Target, the ATP synthase epsilon chain from Mollicutes: MSIKLKIVTPNGIFIDSKEVEIINVKTIDGDMGILKNMAPFTTALKISQLNFRTNTKTTYLHINGGIMEVTQQECKIITEGLNLVDQHGNILSTPDKFE

Starting nanobody, numbered sequentially along its chain: QVQLVESGGGPVEAGGSLRLSCAASGRTYDNIAMAWFRQAPGKEREFLSVLWWRSGRASIADSVKGRFTMSRDPAKITVYLQMNGLKPEDTAVYYCAAADASGLLFPGDDDEYDDWGQGTQVTVSS

The predicted pose of the binder on its target:
Amino acid sequence: MSIKLKIVTPNGIFIDSKEVEIINVKTIDGDMGILKNMAPFTTALKISQLNFRTNTKTTYLHINGGIMEVTQQECKIITEGLNLVDQHGNILSTPDKFE
Amino acid sequence: QVQLVESGGGPVEAGGSLRLSCAASGRTYDNIAMAWFRQAPGKEREFLSVLWWRSGRASIADSVKGRFTMSRDPAKITVYLQMNGLKPEDTAVYYCAAADASGLLFPGDDDEYDDWGQGTQVTVSS
């Protein structure tokens, strides 16, 4: 099962349409994993770390808050900024686009 | 530890409906995720649904989308699996499972869940 992820920052589209298995987020309504086939909703993200998983790789980001909109097949995040981090939160880079 | 008790299983005719319940008690996680799995005879355990307790949001597996719905009772730590349009292929033991939501990377993998109920049998006759 996969859901399409889009992440937008002030610098443009960081991720346009990436198929991921789950996006783990910290929201004002609690921690959750975003999966395919969820009833549509919108919520605010905390300034926090999130991760997403593609097959065998997990990617970790620190985000400066944001708004998340979820539909059954798509997760869209608009954030004021982000860093690529390791699983322990150490900053690896501050990229404009996910590669 | 979380103690999980499933109920609501039993025989049902094809096309019928059942609602399974899972009550959680004991020491619970601050962020709890609760899930339904099933296992038919001779088959591997199959993920059906997960619910993130604090938000009440749930995801359902493609194989049962449109027929099964997961929900919760906000007054107590209890989740439900509403099963409609039941088919003989849905015959299985249905399990409730729980995990800490904050570290749950693979919600469809039964190894990710620390606590399990004993299961409830659902038998769908043709």
């Amino acid at each position: 099962m996969s859901i399409k992820l889009k992440i937008v920052t002030p610098n443009g589209i960081f991720i346009d349409s990436k198929e991921v298995e789950i996006i783990n987020v910290k929201t004002i309504d609690g921690d959750m994993g975003i999966l395919k086939n969820m009833a549509p909703f919108t919520t605010a993200l905390k300034i926090s770390q999130l991760n997403f998983r593609t097959n065998t790789k997990t990617t970790y980001l620190h985000i400066n808050g944001g708004i998340m909109e979820v539909t059954q097949q798509e997760c869209k995040i608009i954030t004021e900024g982000l860093n690529l981090v390791d699983q322990h939160g150490n900053i690896l880079s501050t990229p404009d686009k996910f590669e | 530890q979380v103690q999980l008790v499933e109920s609501g299983g039993g025989p049902v005719e094809a096309g019928g409906s059942l609602r399974l319940s899972c009550a959680a008690s004991g020491r619970t996680y601050d962020n709890i995720a609760m899930a339904w799995f099933r296992q038919a005879p001779g088959k591997e355990r199959e993920f059906l649904s997960v619910l993130w307790w604090r938000s009440g949001r749930a995801s359902i597996a493609d194989s049962v989308k449109g027929r099964f719905t997961m929900s919760r009772d906000p007054a107590k730590i209890t989740v439900y699996l509403q099963m409609n349009g039941l088919k003989p292929e849905d015959t299985a033991v249905y399990y409730c499972a729980a995990a800490d939501a904050s570290g749950l990377l693979f919600p469809g993998d039964d190894d990710e869940y620390d606590d399990w109920g004993q299961g409830t049998q659902v038998t769908v006759s043709s």

The target's site spans strands bearing Ile22, Met32, Phe41 and Arg53, and loops including Leu35 to Met38. The nanobody meets it mainly through CDR2, nearby framework residues and CDR3. All structures and binding effects here are computed estimates, untested by experiment.

## Variant 1

Binder Arg57 in CDR2 packs against target Met32, Met38 and Phe41. Binder Ser59 touches target Leu35 and hydrogen-bonds to the Lys36 backbone, while CDR3's Leu105 only grazes the target. What do R57N, S59G and L105I do together?

Prediction: Binding is essentially unchanged, so the starting design remains the incumbent, or best so far. Asn57 loses target Met32 and Gly59 loses the hydrogen bond. Ile105's backbone bonds to target Asn24 and binder Asp109 pairs with target Arg53, perhaps compensating.

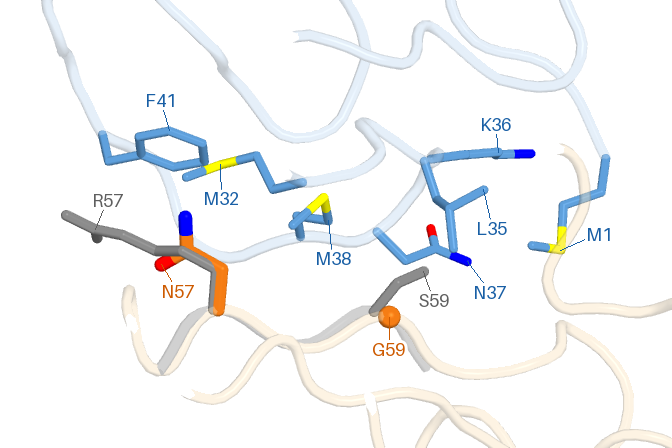
R57N and S59G near target Met32, Leu35, Met38 and Phe41, with old side chains gray, new ones orange and target residues blue. These views use one predicted model apiece and draw its polar contacts as dashes; some don't hold up in repeat predictions, and the text doesn't count them.

## Variant 2

Binder Asn31 in CDR1 rests against the target's Asp31. How does N31D fare?

Prediction: It ranks far lower, with no reliable pose. Neighboring negative charges might contribute, but there are no contacts to confirm this.

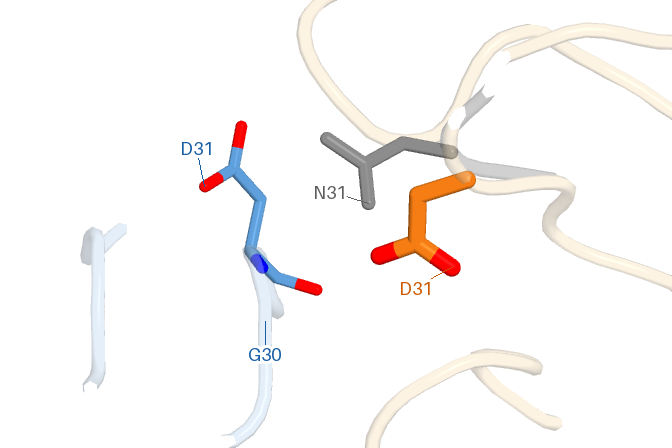
N31D overlaid on the incumbent's pose, beside target Gly30 and Asp31.

## Variant 3

What happens when R57Y replaces the arginine lying across target Met32, Met38 and Phe41?

Prediction: Modeled binding weakens sharply, and the placement is uncertain. A rigid ring may follow this surface less well than a flexible chain.

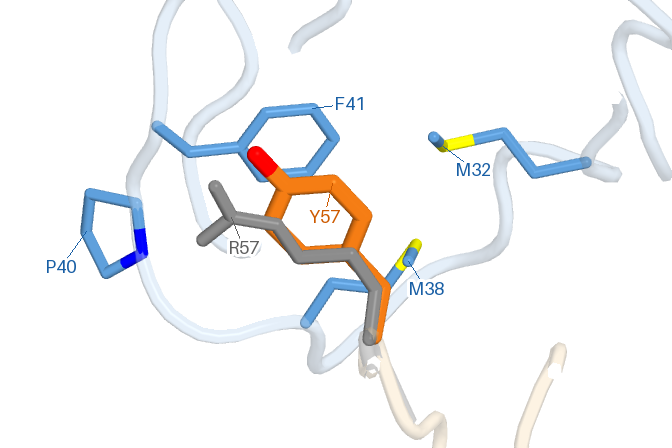
R57Y overlaid on the incumbent's pose, near target Met32, Met38 and Phe41.

## Variant 4

Binder Ser59 sits against target Leu35 and bonds to the Lys36 backbone. What is the effect of S59R?

Prediction: The variant ranks much lower and finds no dependable pose. Arginine may be too large this close to the target's backbone.

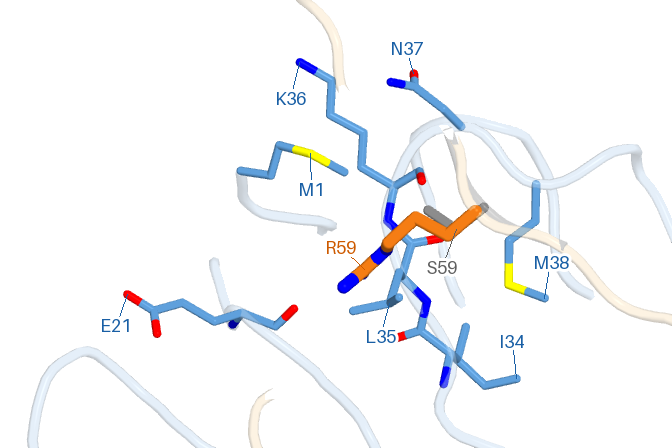
S59R overlaid on the incumbent's pose, near target Leu35, Lys36 and Asn37.

## Variant 5

How does R57T, a short, branched replacement for the arginine, suit target Met32, Met38 and Phe41?

Prediction: Predicted binding is greatly reduced, with no convincing complex. Threonine may cover too little of the patch, though the short asparagine was tolerated alongside other mutations.

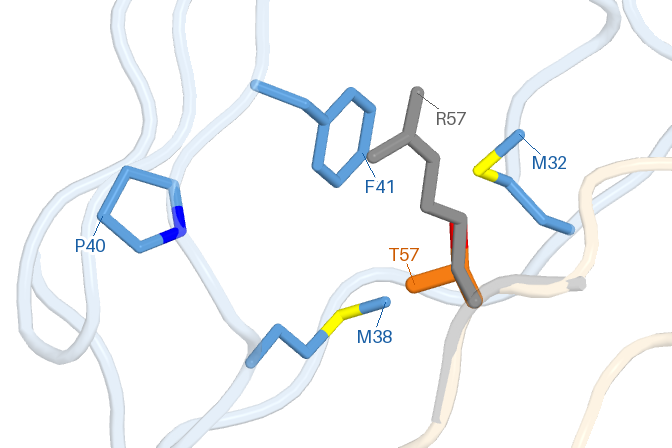
R57T overlaid on the incumbent's pose, near target Met32, Met38 and Phe41.

## Variant 6

S59D puts an acid in place of the serine bonded to target Lys36's backbone. What follows?

Prediction: It ranks far below the incumbent, without a trustworthy pose. Burying a charge beside target Leu35 is probably costly.

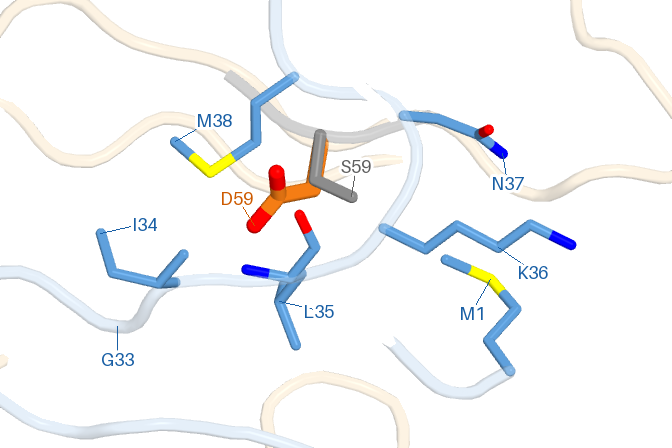
S59D overlaid on the incumbent's pose, near target Leu35, Lys36 and Met38.

## Variant 7

And S59Q, which swaps the same serine, beside target Leu35 and Lys36, for a neutral amide?

Prediction: This too is predicted to weaken binding greatly, leaving the pose unresolved. Positive, negative and neutral replacements all fare poorly, suggesting that size matters more than charge.

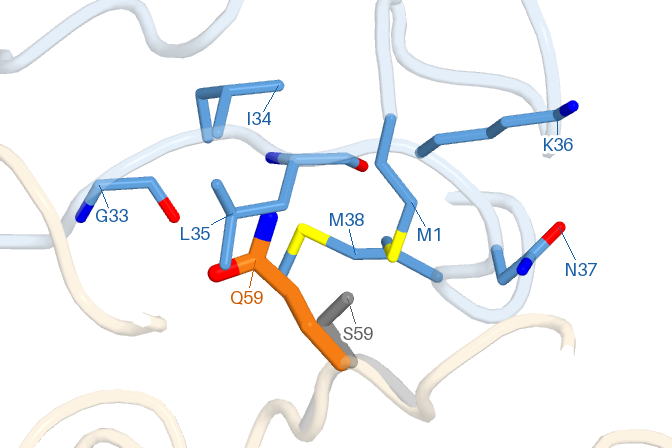
S59Q overlaid on the incumbent's pose, near target Leu35, Lys36 and Met38.

## Variant 8

Binder Val50 in CDR2 only brushes target Leu35. What does V50L do?

Prediction: It ranks far lower, and no pose is reliable. So faint a contact does not explain the drop.

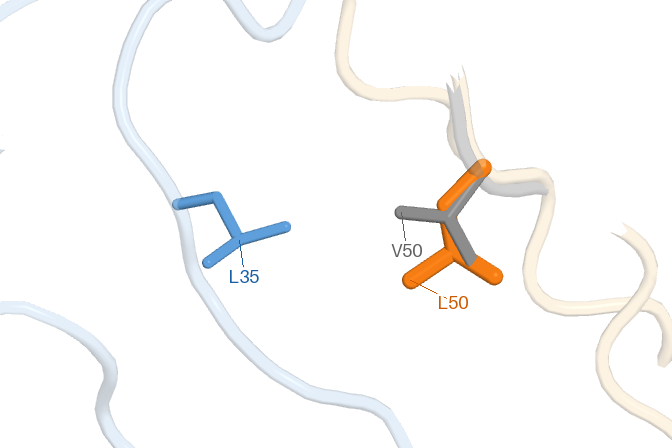
V50L overlaid on the incumbent's pose, beside target Leu35.

## Variant 9

Binder Arg54 in CDR2 lies against target Gly30. How does R54P compare?

Prediction: Computed binding falls steeply, with no settled placement. Proline removes the long, positive side chain and may also distort the loop.

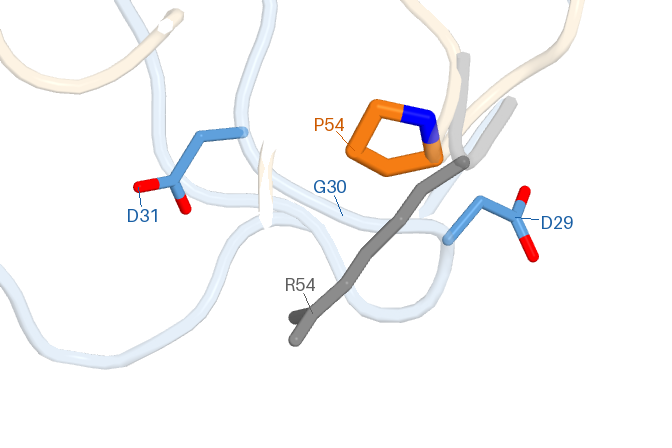
R54P overlaid on the incumbent's pose, near target Asp29, Gly30 and Asp31.

## Variant 10

What if R54D reverses the charge of that arginine on target Gly30?

Prediction: Again the variant ranks much lower and lacks a credible pose. Target Asp29 and Asp31 flank Gly30, so this acidic stretch plausibly prefers a positive neighbor.

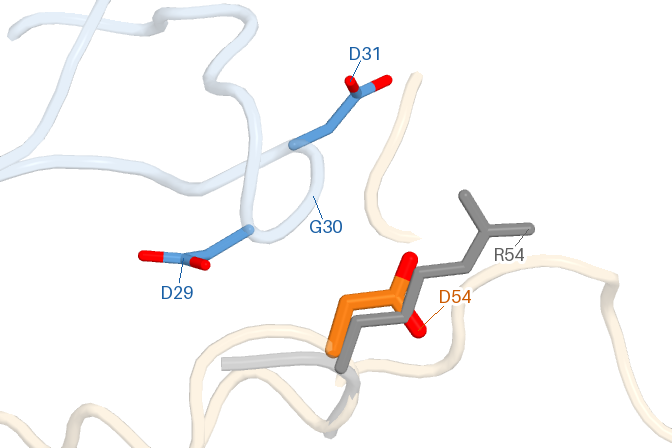
R54D overlaid on the incumbent's pose, near target Asp29, Gly30 and Asp31.

## Variant 11

Binder Asn31 touches target Asp31. In CDR3, Phe106 packs against target Arg53, and Asp109 has no lasting contact. What comes of combining N31D, F106Y and D109E?

Prediction: Predicted binding is improved, and this becomes the incumbent. Tyr106 keeps the Arg53 contact and adds a hydrogen bond to target Thr58, while Glu109 finds no steady partner. Binder Asp31 bonds to the backbone of target Asp31 despite their like charges. N31D fared badly alone, so its effect evidently depends on context, and no single mutation can take the credit.

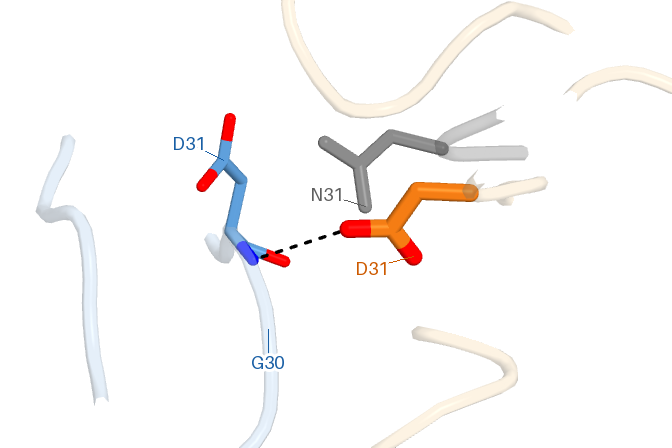
N31D beside target Gly30 and Asp31.

## Variant 12

Binder Leu104 in CDR3 scarcely reaches target Asn24. What does L104F change?

Prediction: The variant ranks higher and is carried forward. Phe104 packs against target Asn24, Gln49, Leu50 and Asn51, its broad ring apparently covering strand surface that leucine missed. Binder Tyr106 also gains target Ile22, and Glu109 forms a salt bridge with target Arg53.

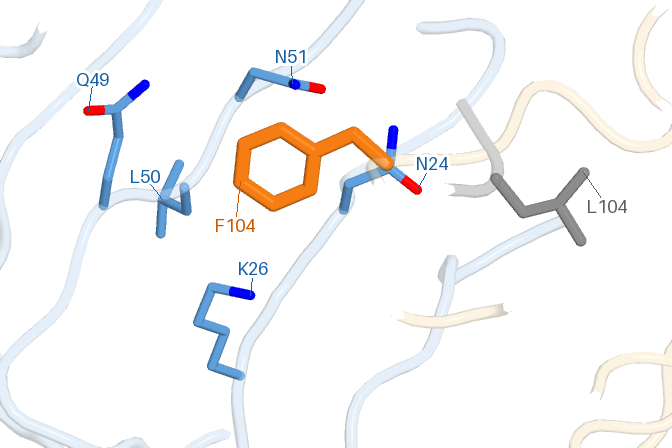
L104F among target Asn24, Gln49, Leu50 and Asn51.

## Variant 13

In CDR3, Ala101 grazes target Asp31, Tyr106 contacts target Ile22 and Arg53, and Pro107 contacts target Ile22 and Leu35. How do A101K, Y106Q and P107F fare?

Prediction: Predicted binding is reduced. Lys101 makes no lasting contact, Gln106 keeps only Arg53, and Phe107 trades Ile22 for target Met1. Losing coverage of Ile22 and the Glu109 salt bridge may explain the decline.

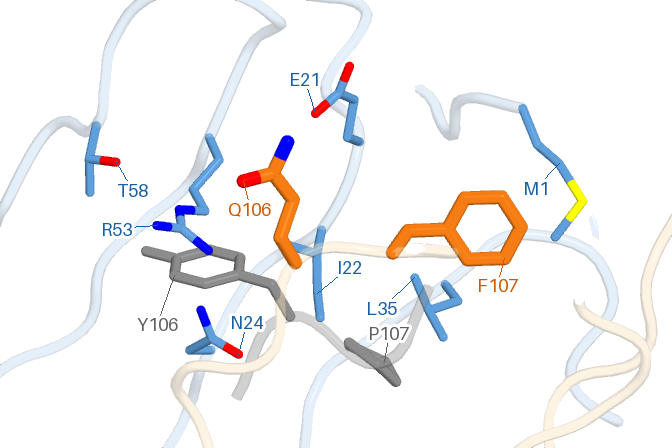
Y106Q and P107F near target Met1, Ile22, Leu35 and Arg53.

## Variant 14

Binder Ser55 in CDR2 touches target Asp29, Ser59 holds target Leu35 and Lys36, and Tyr106 meets target Ile22 and Arg53. What about S55G, S59T and Y106H?

Prediction: The combination ranks lower. Gly55 makes a backbone hydrogen bond with Asp29, and Thr59 preserves serine's contacts. However, His106 loses Ile22 and binder Trp52 loses target Leu35 and Met38, so thinner hydrophobic packing is a possible cause.

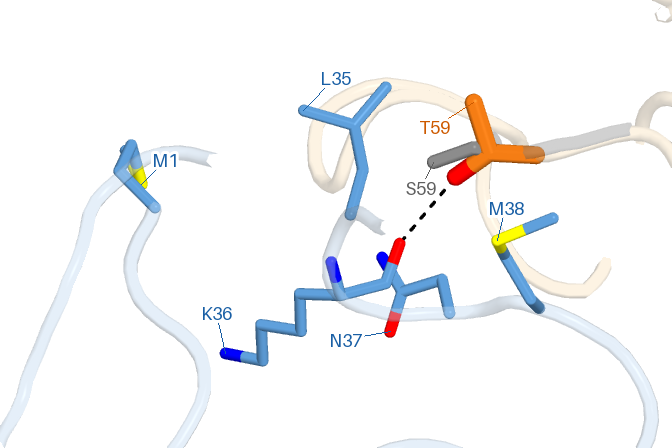
S59T near target Leu35, Lys36 and Met38.

## Variant 15

Binder Gly108 in CDR3 has no steady contact with the target. What is the effect of G108F?

Prediction: The mutation is predicted to strengthen binding and joins the incumbent. Phe108 packs against target Glu21, Ile22, Leu35 and Arg53. It likely fills vacant space over two hydrophobic residues and the carbon chains of two charged ones.

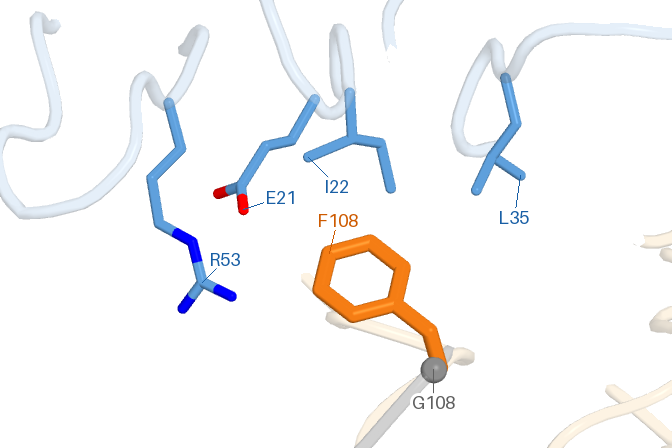
G108F among target Glu21, Ile22, Leu35 and Arg53.

## Variant 16

Binder Ser59 still touches target Leu35 and bonds to the Lys36 backbone. How does the hydrophobic S59I compare?

Prediction: It ranks far lower. Ile59 packs against target Leu35 and Met38 but has no hydroxyl for the bond. In the framework, Ile60 loses its backbone bond to target Asn37 and Asp62 its salt bridge to Lys36, suggesting that the added bulk displaces this polar network.

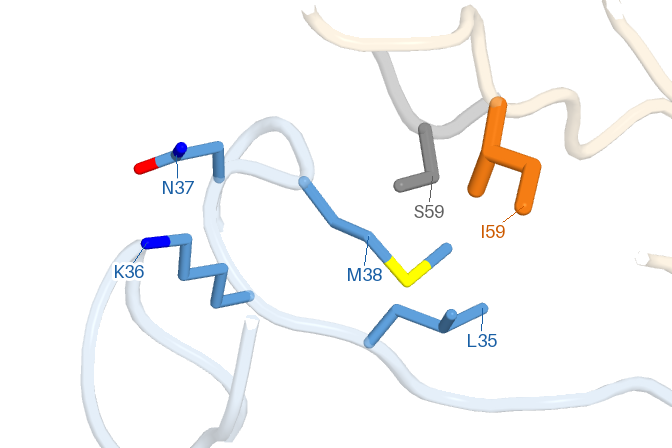
S59I near target Leu35, Lys36, Asn37 and Met38.

## Variant 17

Binder Trp52 in CDR2 covers target Met32 and Gly33, bonding to the latter's backbone. Arg57 spans target Met32, Met38 and Phe41, and Phe104 now reaches from target Asn24 to Tyr60. What do W52F, R57Y and F104M do?

Prediction: Predicted binding is sharply reduced. Phe52 keeps the packing but lacks tryptophan's hydrogen-bond donor, Tyr57 loses Met38, and Met104 merely skims Asn24. Each loss could contribute, and R57Y already ranked poorly alone.

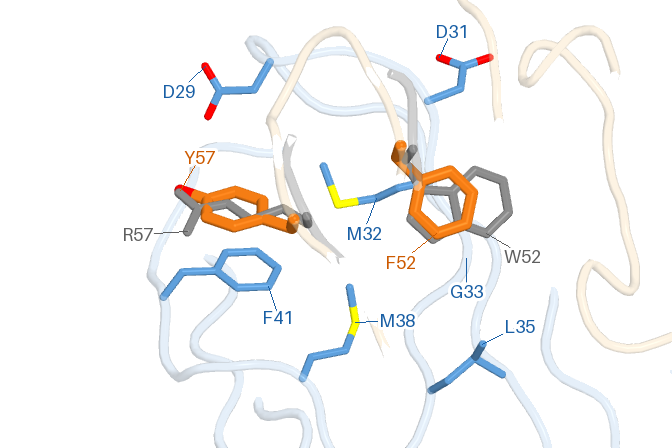
W52F and R57Y near target Met32, Gly33, Met38 and Phe41.

## Variant 18

Binder Asp31 sits close to the like charge of target Asp31. What does D31Y bring?

Prediction: Binding is about the same, and the incumbent stays. Tyr31 removes the charge pairing but makes no steady contact, while binder Phe108 loses target Ile22 and Arg53. Any relief may be offset by these shifts.

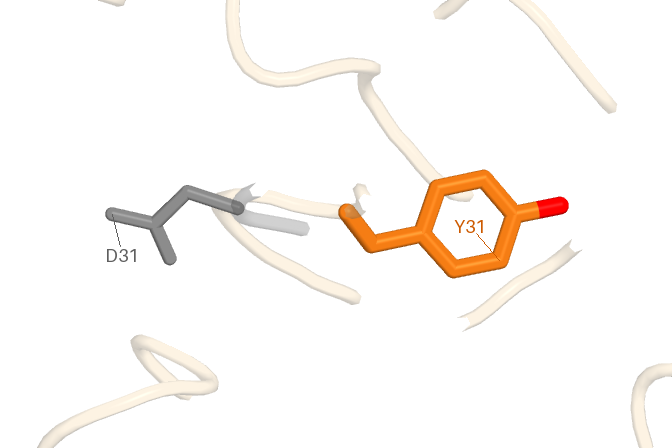
D31Y, with the incumbent overlaid on the variant's pose and no target residue near enough to draw.

## What the predictions favor

Variant 15 is the overall best, carrying N31D, L104F, F106Y, G108F and D109E. It ranks far above the start and has a confidently modeled interface.

Final sequence: QVQLVESGGGPVEAGGSLRLSCAASGRTYDDIAMAWFRQAPGKEREFLSVLWWRSGRASIADSVKGRFTMSRDPAKITVYLQMNGLKPEDTAVYYCAAADASGFLYPFEDDEYDDWGQGTQVTVSS

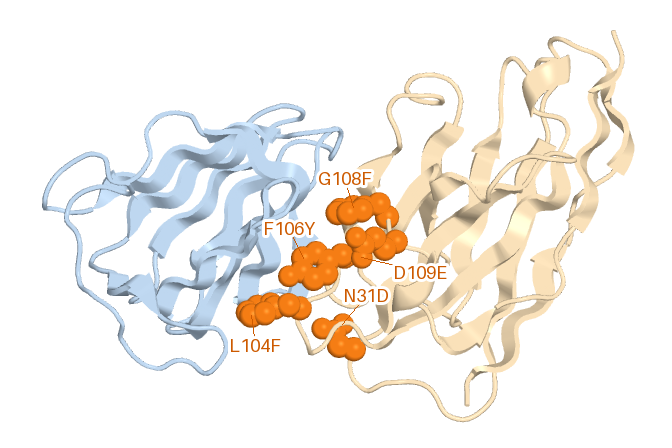
The final complex, with the target pale blue, the binder pale orange and side chains that differ from the start as orange spheres.

The predictions favor aromatic coverage of the target's strands by CDR3. The clearest cases are binder Phe104, over target Asn24 and Gln49 to Asn51, and Phe108, over target Ile22 and Leu35. Binder Tyr106, Pro107 and an acidic Glu109 complete the patch around target Ile22 and Arg53, though their individual contributions are not isolated.

In CDR2, the models favor keeping Trp52 with its bond to target Gly33, positive Arg54 by the acidic stretch, and long, flexible Arg57 across target Met32, Met38 and Phe41. Binder position 59 appears to need a small residue, with serine's hydroxyl reaching target Lys36's backbone. Beside it, framework Ile60, Asp62 and Lys65 make polar contacts with target Lys36, Asn37 and Gln72.

They disfavor bulk or charge at binder position 59, leucine at 50, proline or aspartate at 54, and tyrosine or threonine at 57. Binder position 31 depends on context and offers no clear rule.